Engineer: The target is a bacterial protein of the nuclear transport factor 2 family. Its sequence: MRKHPTMNIRSMAGLGLALIVPFSGCARAEPLSAATAESCAQQWASYVGQGKADELAKILDNSYEHIHGTGLVENKEEFLGALRSGARKYEPIELVEVNTRVLGECAVVTGKFALKVSIKGKMMEGVNRCSFVVAQTPQGPRIVSFQATAIRPAG

The starting design, a 65-residue minibinder: MKDFDELVDEVEDVLDEFDSWKDFDDAMSEGDDSPVARRVKRLLSPEDFERFKRGLRNFVENYSA

Folding the sequences together gives this model.
């Protein structure tokens, strides 16, 4: 019986020794660029505006929180569920006044969009100022948070 | 205790007569004895009616549709 087979750390998939690579593999997120972070926000707008919940799910982190302009907070599954069921149906979304700030492996993307949404078959319209938090994860960039603030019409 | 979405389901027959959330809220805001408010009041408990009014106002106040 061979006593000590030599294997490099990266070749030990399935046989993994926890002491060999406890931190290096988990910490290997790539830097986040402003272009990548903004692309995530633009994909969010595209998928939400088209009701493409399955595509949207791929760019949201599992910890995703969606804070609506009303203050309602939904987690990832709740927000996607409303899109899938048709309980909330958005018209196309265009992000304007986009600004992106990269803070290492995270970025904040801010913007503004006209909100046109059908909720239980009734239209709701407005304008939202919004922010996205995008983080680099081991699975790639993901949106971890969205928040909107309603811009009320000037009196 | 029912949340706002559950209360909306209970008043759906009244809500269905309106094209927008704003028009419904405007009709509700005419007073508790208005025709629309009376119909909603008959569908909800007194406590649920008051919560529905606050929820509807908060919902619409941030938007204008």
């Amino acid at each position: 019986m061979r006593k000590h087979p030599t294997m490099n750390i990266r070749s030990m998939a399935g046989l993994g020794l926890a002491l060999i690579v406890p931190f290096s593999g988990c910490a290997r997120a790539e830097p986040l660029s402003a272009a990548t972070a903004e692309s995530c926000a633009q994909q969010w707008a595209s998928y939400v505006g088209q009701g493409k919940a399955d595509e949207l799910a791929k760019i949201l982190d599992n910890s995703y929180e969606h804070i609506h302009g009303t203050g309602l907070v939904e987690n990832k599954e709740e927000f996607l569920g409303a899109l899938r069921s048709g309980a909330r149906k958005y018209e196309p979304i265009e992000l304007v006044e986009v600004n992106t700030r990269v803070l290492g492996e995270c970025a904040v993307v801010t913007g503004k969009f006209a909100l046109k949404v059908s909720i239980k078959g009734k239209m709701m319209e407005g304008v939202n100022r919004c922010s996205f938090v995008v983080a680099q994860t081991p699975q790639g960039p993901r949106i971890v948070s969205f928040q909107a603030t309603a811009i009320r019409p000037a009196g | 205790m029912k949340d706002f979405d559950e209360l909306v389901d209970e008043v759906e027959d009244v809500l269905d007569e309106f094209d927008s959330w704003k028009d419904f809220d405007d009709a509700m805001s005419e007073g508790d004895d208005s025709p629309v408010a009376r119909r909603v009041k008959r569908l909800l408990s007194p406590e649920d009616f008051e919560r529905f009014k606050r929820g509807l106002r908060n919902f619409v106040e941030n938007y204008s549709a």

What is the site like?

Analyst: It is mostly strands, with adjoining loops and helices, and mixes aromatic, aliphatic and charged side chains. The starting binder has no reliable placement on it. The structures and binding effects here may be plausible, but all are computed, not measured.

Engineer: Step 1 makes F59→L in the binder's fourth helix, with N62→D and Y63→F in its tail. What happens?

Analyst: It is predicted to bind worse than the start. The tail gains a negative charge and loses a hydroxyl, but neither design docks convincingly, so contacts offer no explanation.

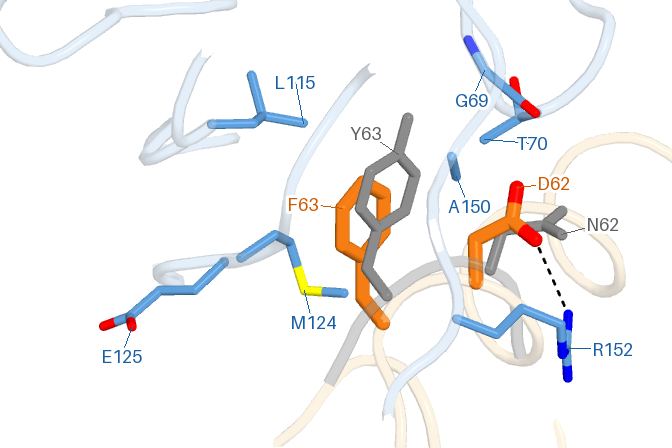
Y63→F and N62→D near the target's T70, M124 and R152, with old side chains gray, new ones orange and target residues blue. Dashes in these pictures mark polar contacts in a single prediction; the discussion ignores those that don't recur across predictions.

Engineer: Step 2 combines F59→L and Y63→F with A65→L, at the binder's very end.

Analyst: Computed binding goes down. A greasier tail does not give this binder a definite pose.

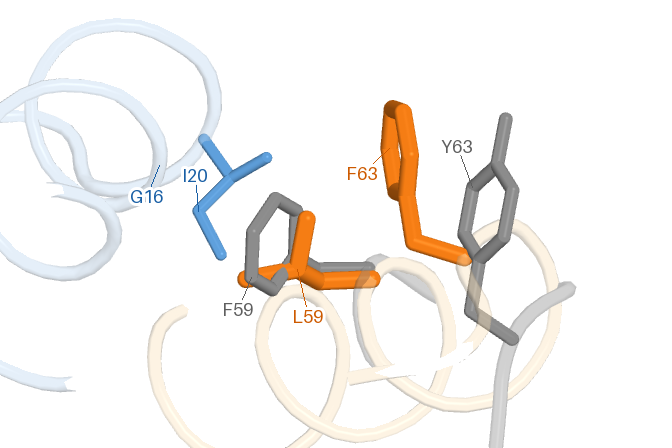
Y63→F and F59→L near the target's G16 and I20, with the old binder overlaid on the new pose.

Engineer: Step 3 changes loop positions: F18→D, N62→Y and S64→K.

Analyst: That design is less likely to bind, by the model. An aromatic ring leaves one loop and another enters the tail, charges are added, and placement stays uncertain.

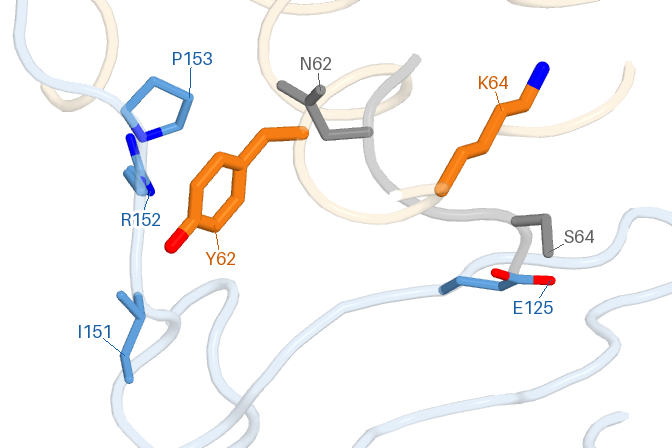
N62→Y and S64→K near the target's E125 and R152, with the old binder superimposed.

Engineer: What about F59→R, V60→T and Y63→H in step 4?

Analyst: Predicted affinity falls. The end of the fourth helix and the tail become more polar, again without a trustworthy interface to interpret.

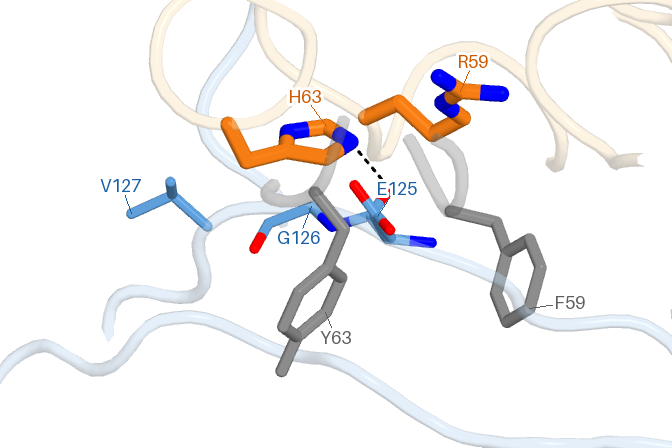
Y63→H and F59→R near the target's E125, G126 and V127, with the old binder overlaid.

Engineer: Step 5 puts V8→A and D9→G in the first helix, alongside Y63→T.

Analyst: A predicted loss. Glycine tends to destabilize helices, which might contribute, but the docking is too uncertain to tell.

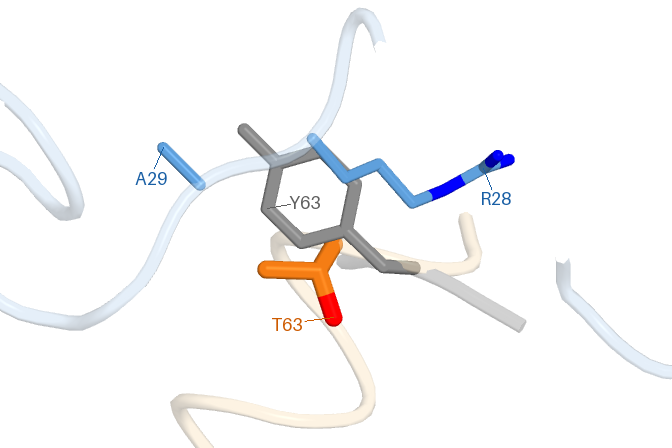
Y63→T near the target's R28 and A29, with the old binder superimposed.

Engineer: Step 6 has L15→I and D16→Y in that helix, and D19→E in the loop after it.

Analyst: Computed binding goes down. An acid becomes aromatic between two conservative swaps, and the binder still finds no clear position.

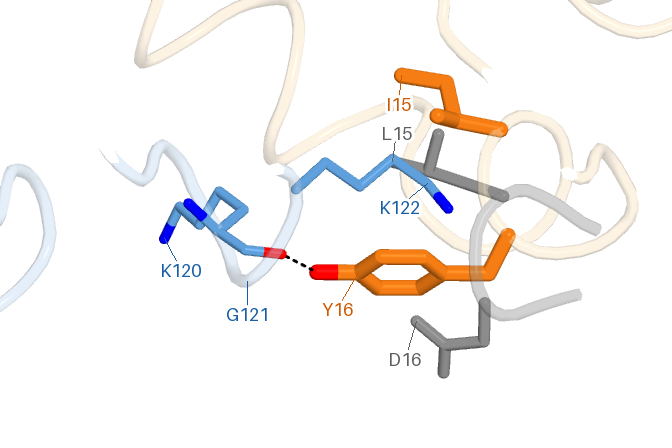
D16→Y and L15→I near the target's K120, G121 and K122.

Engineer: And step 7, with F18→Q, F59→I and E61→F?

Analyst: It is predicted to bind worse. Redistributing the phenylalanines leaves the pose unresolved, and the start remains the parent.

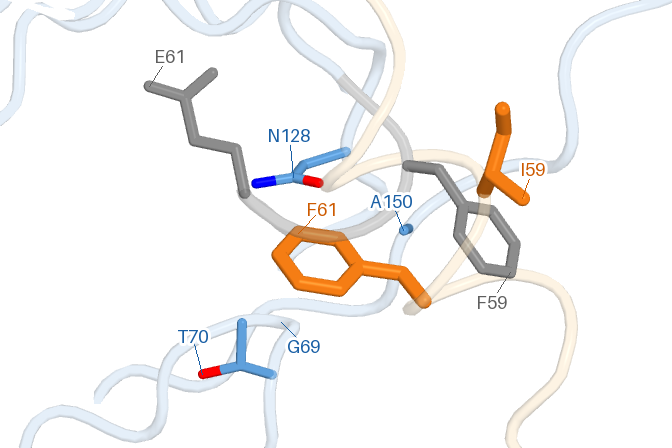
E61→F and F59→I near the target's T70, N128 and A150, with the old binder overlaid.

Engineer: Step 8 makes R42→E and L43→K in the third helix, and N58→L in the fourth.

Analyst: Predicted affinity rises sharply, and this becomes the parent. The binder now has a well-defined pose, yet none of the new side chains touches the target consistently. The effect may come through the binder's fold, since leucine suits a helix better than asparagine, but the three mutations cannot be separated.

In this pose, the binder's D9 and D16 form salt bridges with the target's K120 and K122. Its D19 pairs backbone to backbone with the target's M123, and its tail lies against the target's strands.

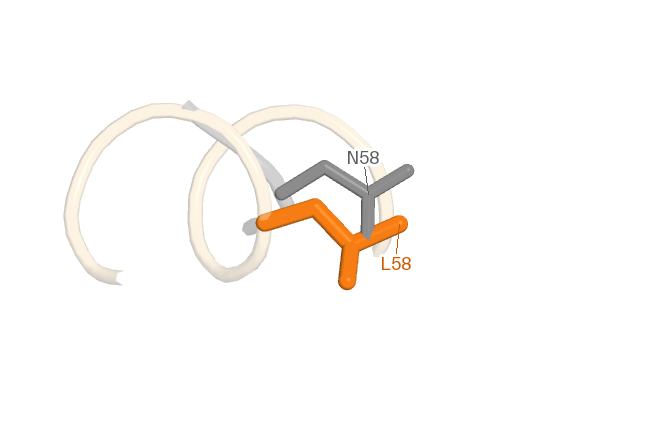
N58→L, with no target residue near enough to draw.

Engineer: Step 9 adds D9→L, N62→D and A65→L to that parent.

Analyst: A large predicted loss, and the pose becomes unreliable. Leucine cannot keep D9's salt bridge to the target's K120. The parent's N62 touches the target's T70 and hydrogen-bonds to its R152, while A65 nestles against the target's F113 and F146, bonding through its backbone to H66, H68, Y90 and N128. Disturbing any of these could be responsible.

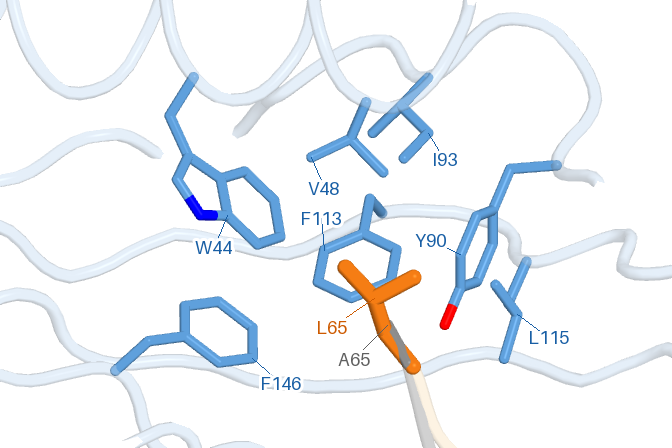
A65→L among the target's W44, Y90, F113 and F146.

Engineer: How does step 10 fare, with L15→Q, D19→W and Y63→V?

Analyst: It is much less likely to bind, by the model. The binder's Q15 still meets the target's K122, and W19 keeps the backbone pairing with M123. But where Y63 covers the target's L115, V117, I119 and M124, valine retains only M124, adding a backbone bond to N128. The binder's D16 also loses its salt bridge, and its V8 and W21 leave the target's K120. The cost may be spread over both regions.

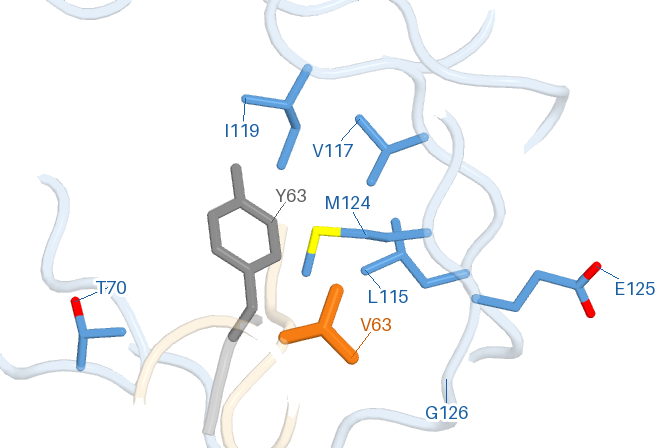
Y63→V beside the target's L115, V117, I119 and M124.

Engineer: Step 11 is D16→E, D19→N and V60→A.

Analyst: Computed binding goes down steeply, and no dependable pose remains. In the parent, these positions supply the salt bridge to the target's K122, the pairing with its M123 and a glancing touch on its M124. Glutamate keeps the charge but reaches farther, so geometry may matter, though the cause isn't isolated.

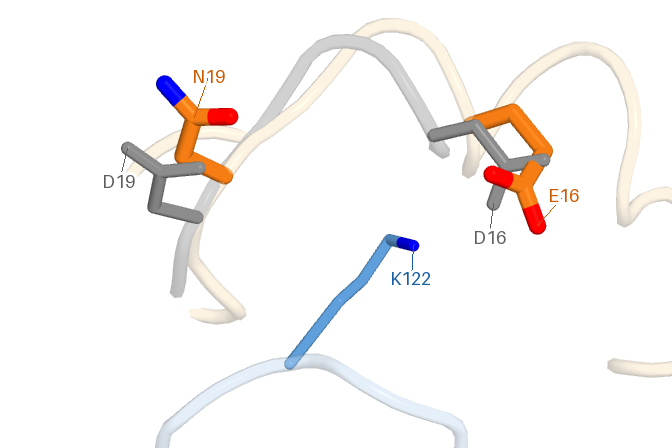
D19→N and D16→E near the target's K122.

Engineer: Step 12 brings D19→E, D25→Y in the second helix, and Y63→P.

Analyst: This is predicted to bind better, so all three are carried forward. The binder's E19 preserves the pairing with the target's M123, and Y25 makes no lasting contact. P63 gives up tyrosine's reach to the target's L115, V117 and I119, lying instead along M124, E125, G126 and A150, with a backbone bond to N128.

The binder's L58 now meets the target's T70, its N62 shifts from T70 to G69, and its V8 and W21 leave K120. Proline may stiffen the tail in a useful shape, though it cannot take sole credit.

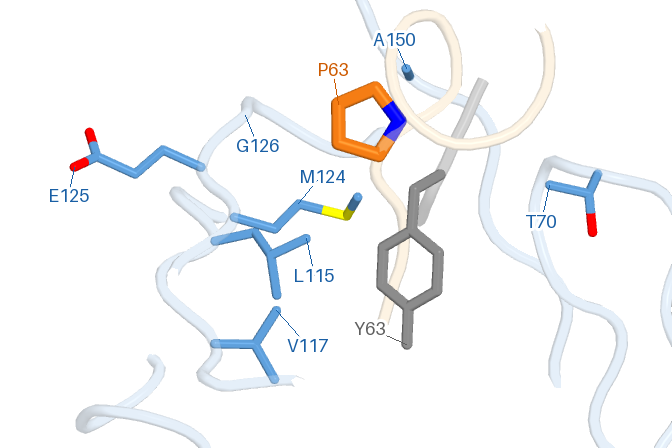
Y63→P beside the target's M124, E125, G126 and A150.

Engineer: Step 13 tries L15→Q, D16→E and S64→A on this new parent.

Analyst: Predicted affinity falls a long way, and the placement becomes uncertain. The parent's L15 and D16 hold the target's K122 by nonpolar contact and charge. Its S64 hydrogen-bonds to the backbone of the target's G69, which alanine's side chain cannot do. Weakening both regions together could explain it.

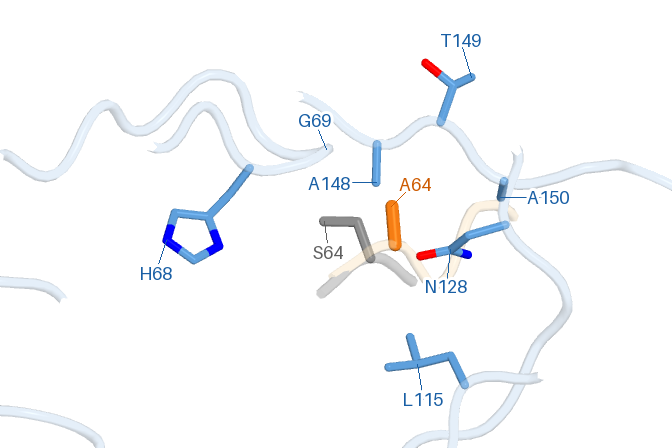
S64→A near the target's H68, G69 and N128.

Engineer: What do V60→I, P63→N and A65→V do in step 14?

Analyst: They bring a large predicted loss. The binder's I60 only grazes the target's M124, as valine does. N63 touches the target's L115 and A150 but drops proline's contacts with M124 through G126 and N128. V65 meets more nonpolar surface, yet loses the backbone bonds to the target's Y90 and N128 while gaining one to H68. The binder's S64, L58 and W21 also lose contacts, suggesting that the tail sits less well.

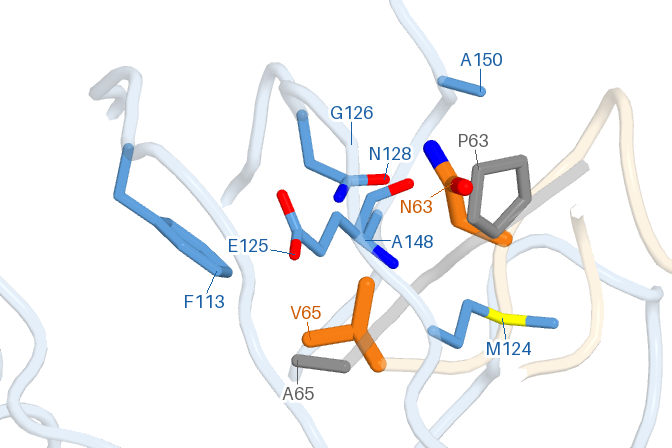
A65→V and P63→N near the target's F113, M124, N128 and A150.

Engineer: Step 15 pairs D16→E with the loop mutations S20→W and S64→H.

Analyst: The design is predicted to bind far worse. The binder's E16 merely brushes the target's K122, without a salt bridge. W20 extends serine's contact with the target's M123 to K116, M124 and E125. H64 leans on the target's H68, T70 and I119 but lacks the bond to G69, and the binder's W21, L58 and P63 each shed contact. The added bulk apparently fails to replace precise polar interactions.

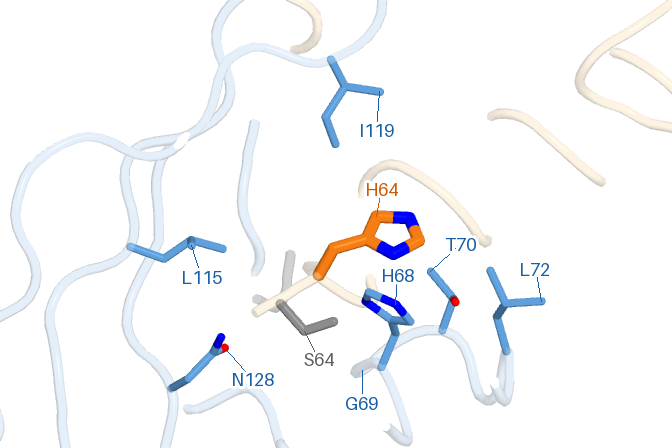
S64→H near the target's H68, G69, T70 and I119.

Engineer: And F18→V, F59→Y and N62→Y in step 16?

Analyst: Computed binding goes down heavily. The binder's V18 gains a backbone bond to the target's K122, which F18 only skims, and Y59 adds the target's T70 to I119 and M124. Y62 rests against the target's A150 and R152 without asparagine's hydrogen bond. The binder's V8 and L15 reach the target's K120, but its D16 salt bridge, E19 pairing and L58 contact vanish. Those losses probably outweigh the gains.

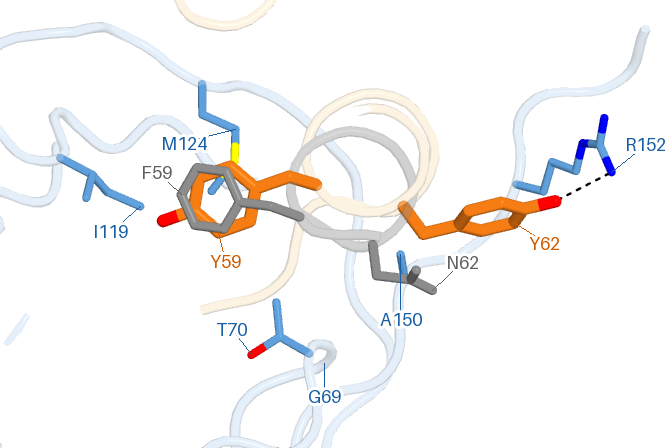
F59→Y and N62→Y near the target's T70, M124, A150 and R152.

Engineer: Step 17 makes K41→R in the third helix, plus P63→F and A65→L.

Analyst: It is far less likely to bind, by the model. Binder position 41 still has no stable contact. F63 reaches the target's L115 and V117 but leaves G126 and A150. L65 extends into a hydrophobic pocket including the target's W44, V48, F79 and I93, losing the backbone bond to Y90 and the contact with F146. The binder's W21 also loses its bond to the backbone of the target's K122. With so much new packing, the contacts don't readily explain the result.

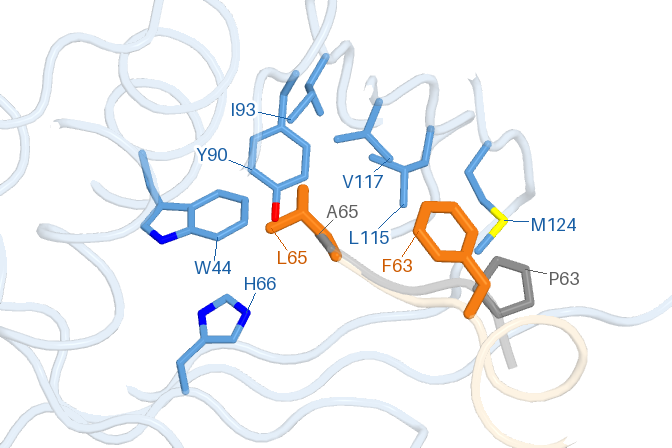
A65→L and P63→F near the target's W44, Y90, L115 and M124.

Engineer: Which design is best overall?

Analyst: The one from step 12, carrying D19→E, D25→Y, R42→E, L43→K, N58→L and Y63→P. It docks confidently and is predicted to bind far better than the start. Its sequence: MKDFDELVDEVEDVLDEFESWKDFYDAMSEGDDSPVARRVKEKLSPEDFERFKRGLRLFVENPSA

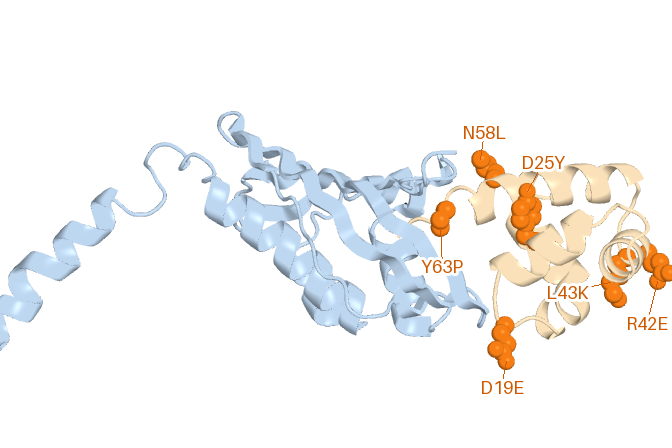
The final complex, with the target pale blue, the binder pale orange and side chains that differ from the start as orange spheres.

Engineer: So what does this target want from a binder?

Analyst: The predictions favor a grip in two places. In one, binder aspartates 9 and 16 meet the target's K120 and K122, with L15 alongside. The backbones of binder positions 19 and 21 pair with the target's M123, beside a small S20, and the aromatic W21 and F59 cover the target's I119 and M124.

In the other, the binder's L58 touches the target's T70, and its E61 and N62 give the target's R152 an acid and a hydrogen-bond partner. A compact tail follows: proline at 63 along the target's strand, serine at 64 bonding to its G69, and alanine at 65, whose backbone engages its H66, Y90 and N128.

The predictions argue against lengthening D16, replacing S64, or enlarging positions 62 and 65, although each of those mutations comes bundled with others. They favor preserving salt bridges and backbone bonds over adding bulk, and keeping the helix mutations that accompany a settled pose, even those away from the interface.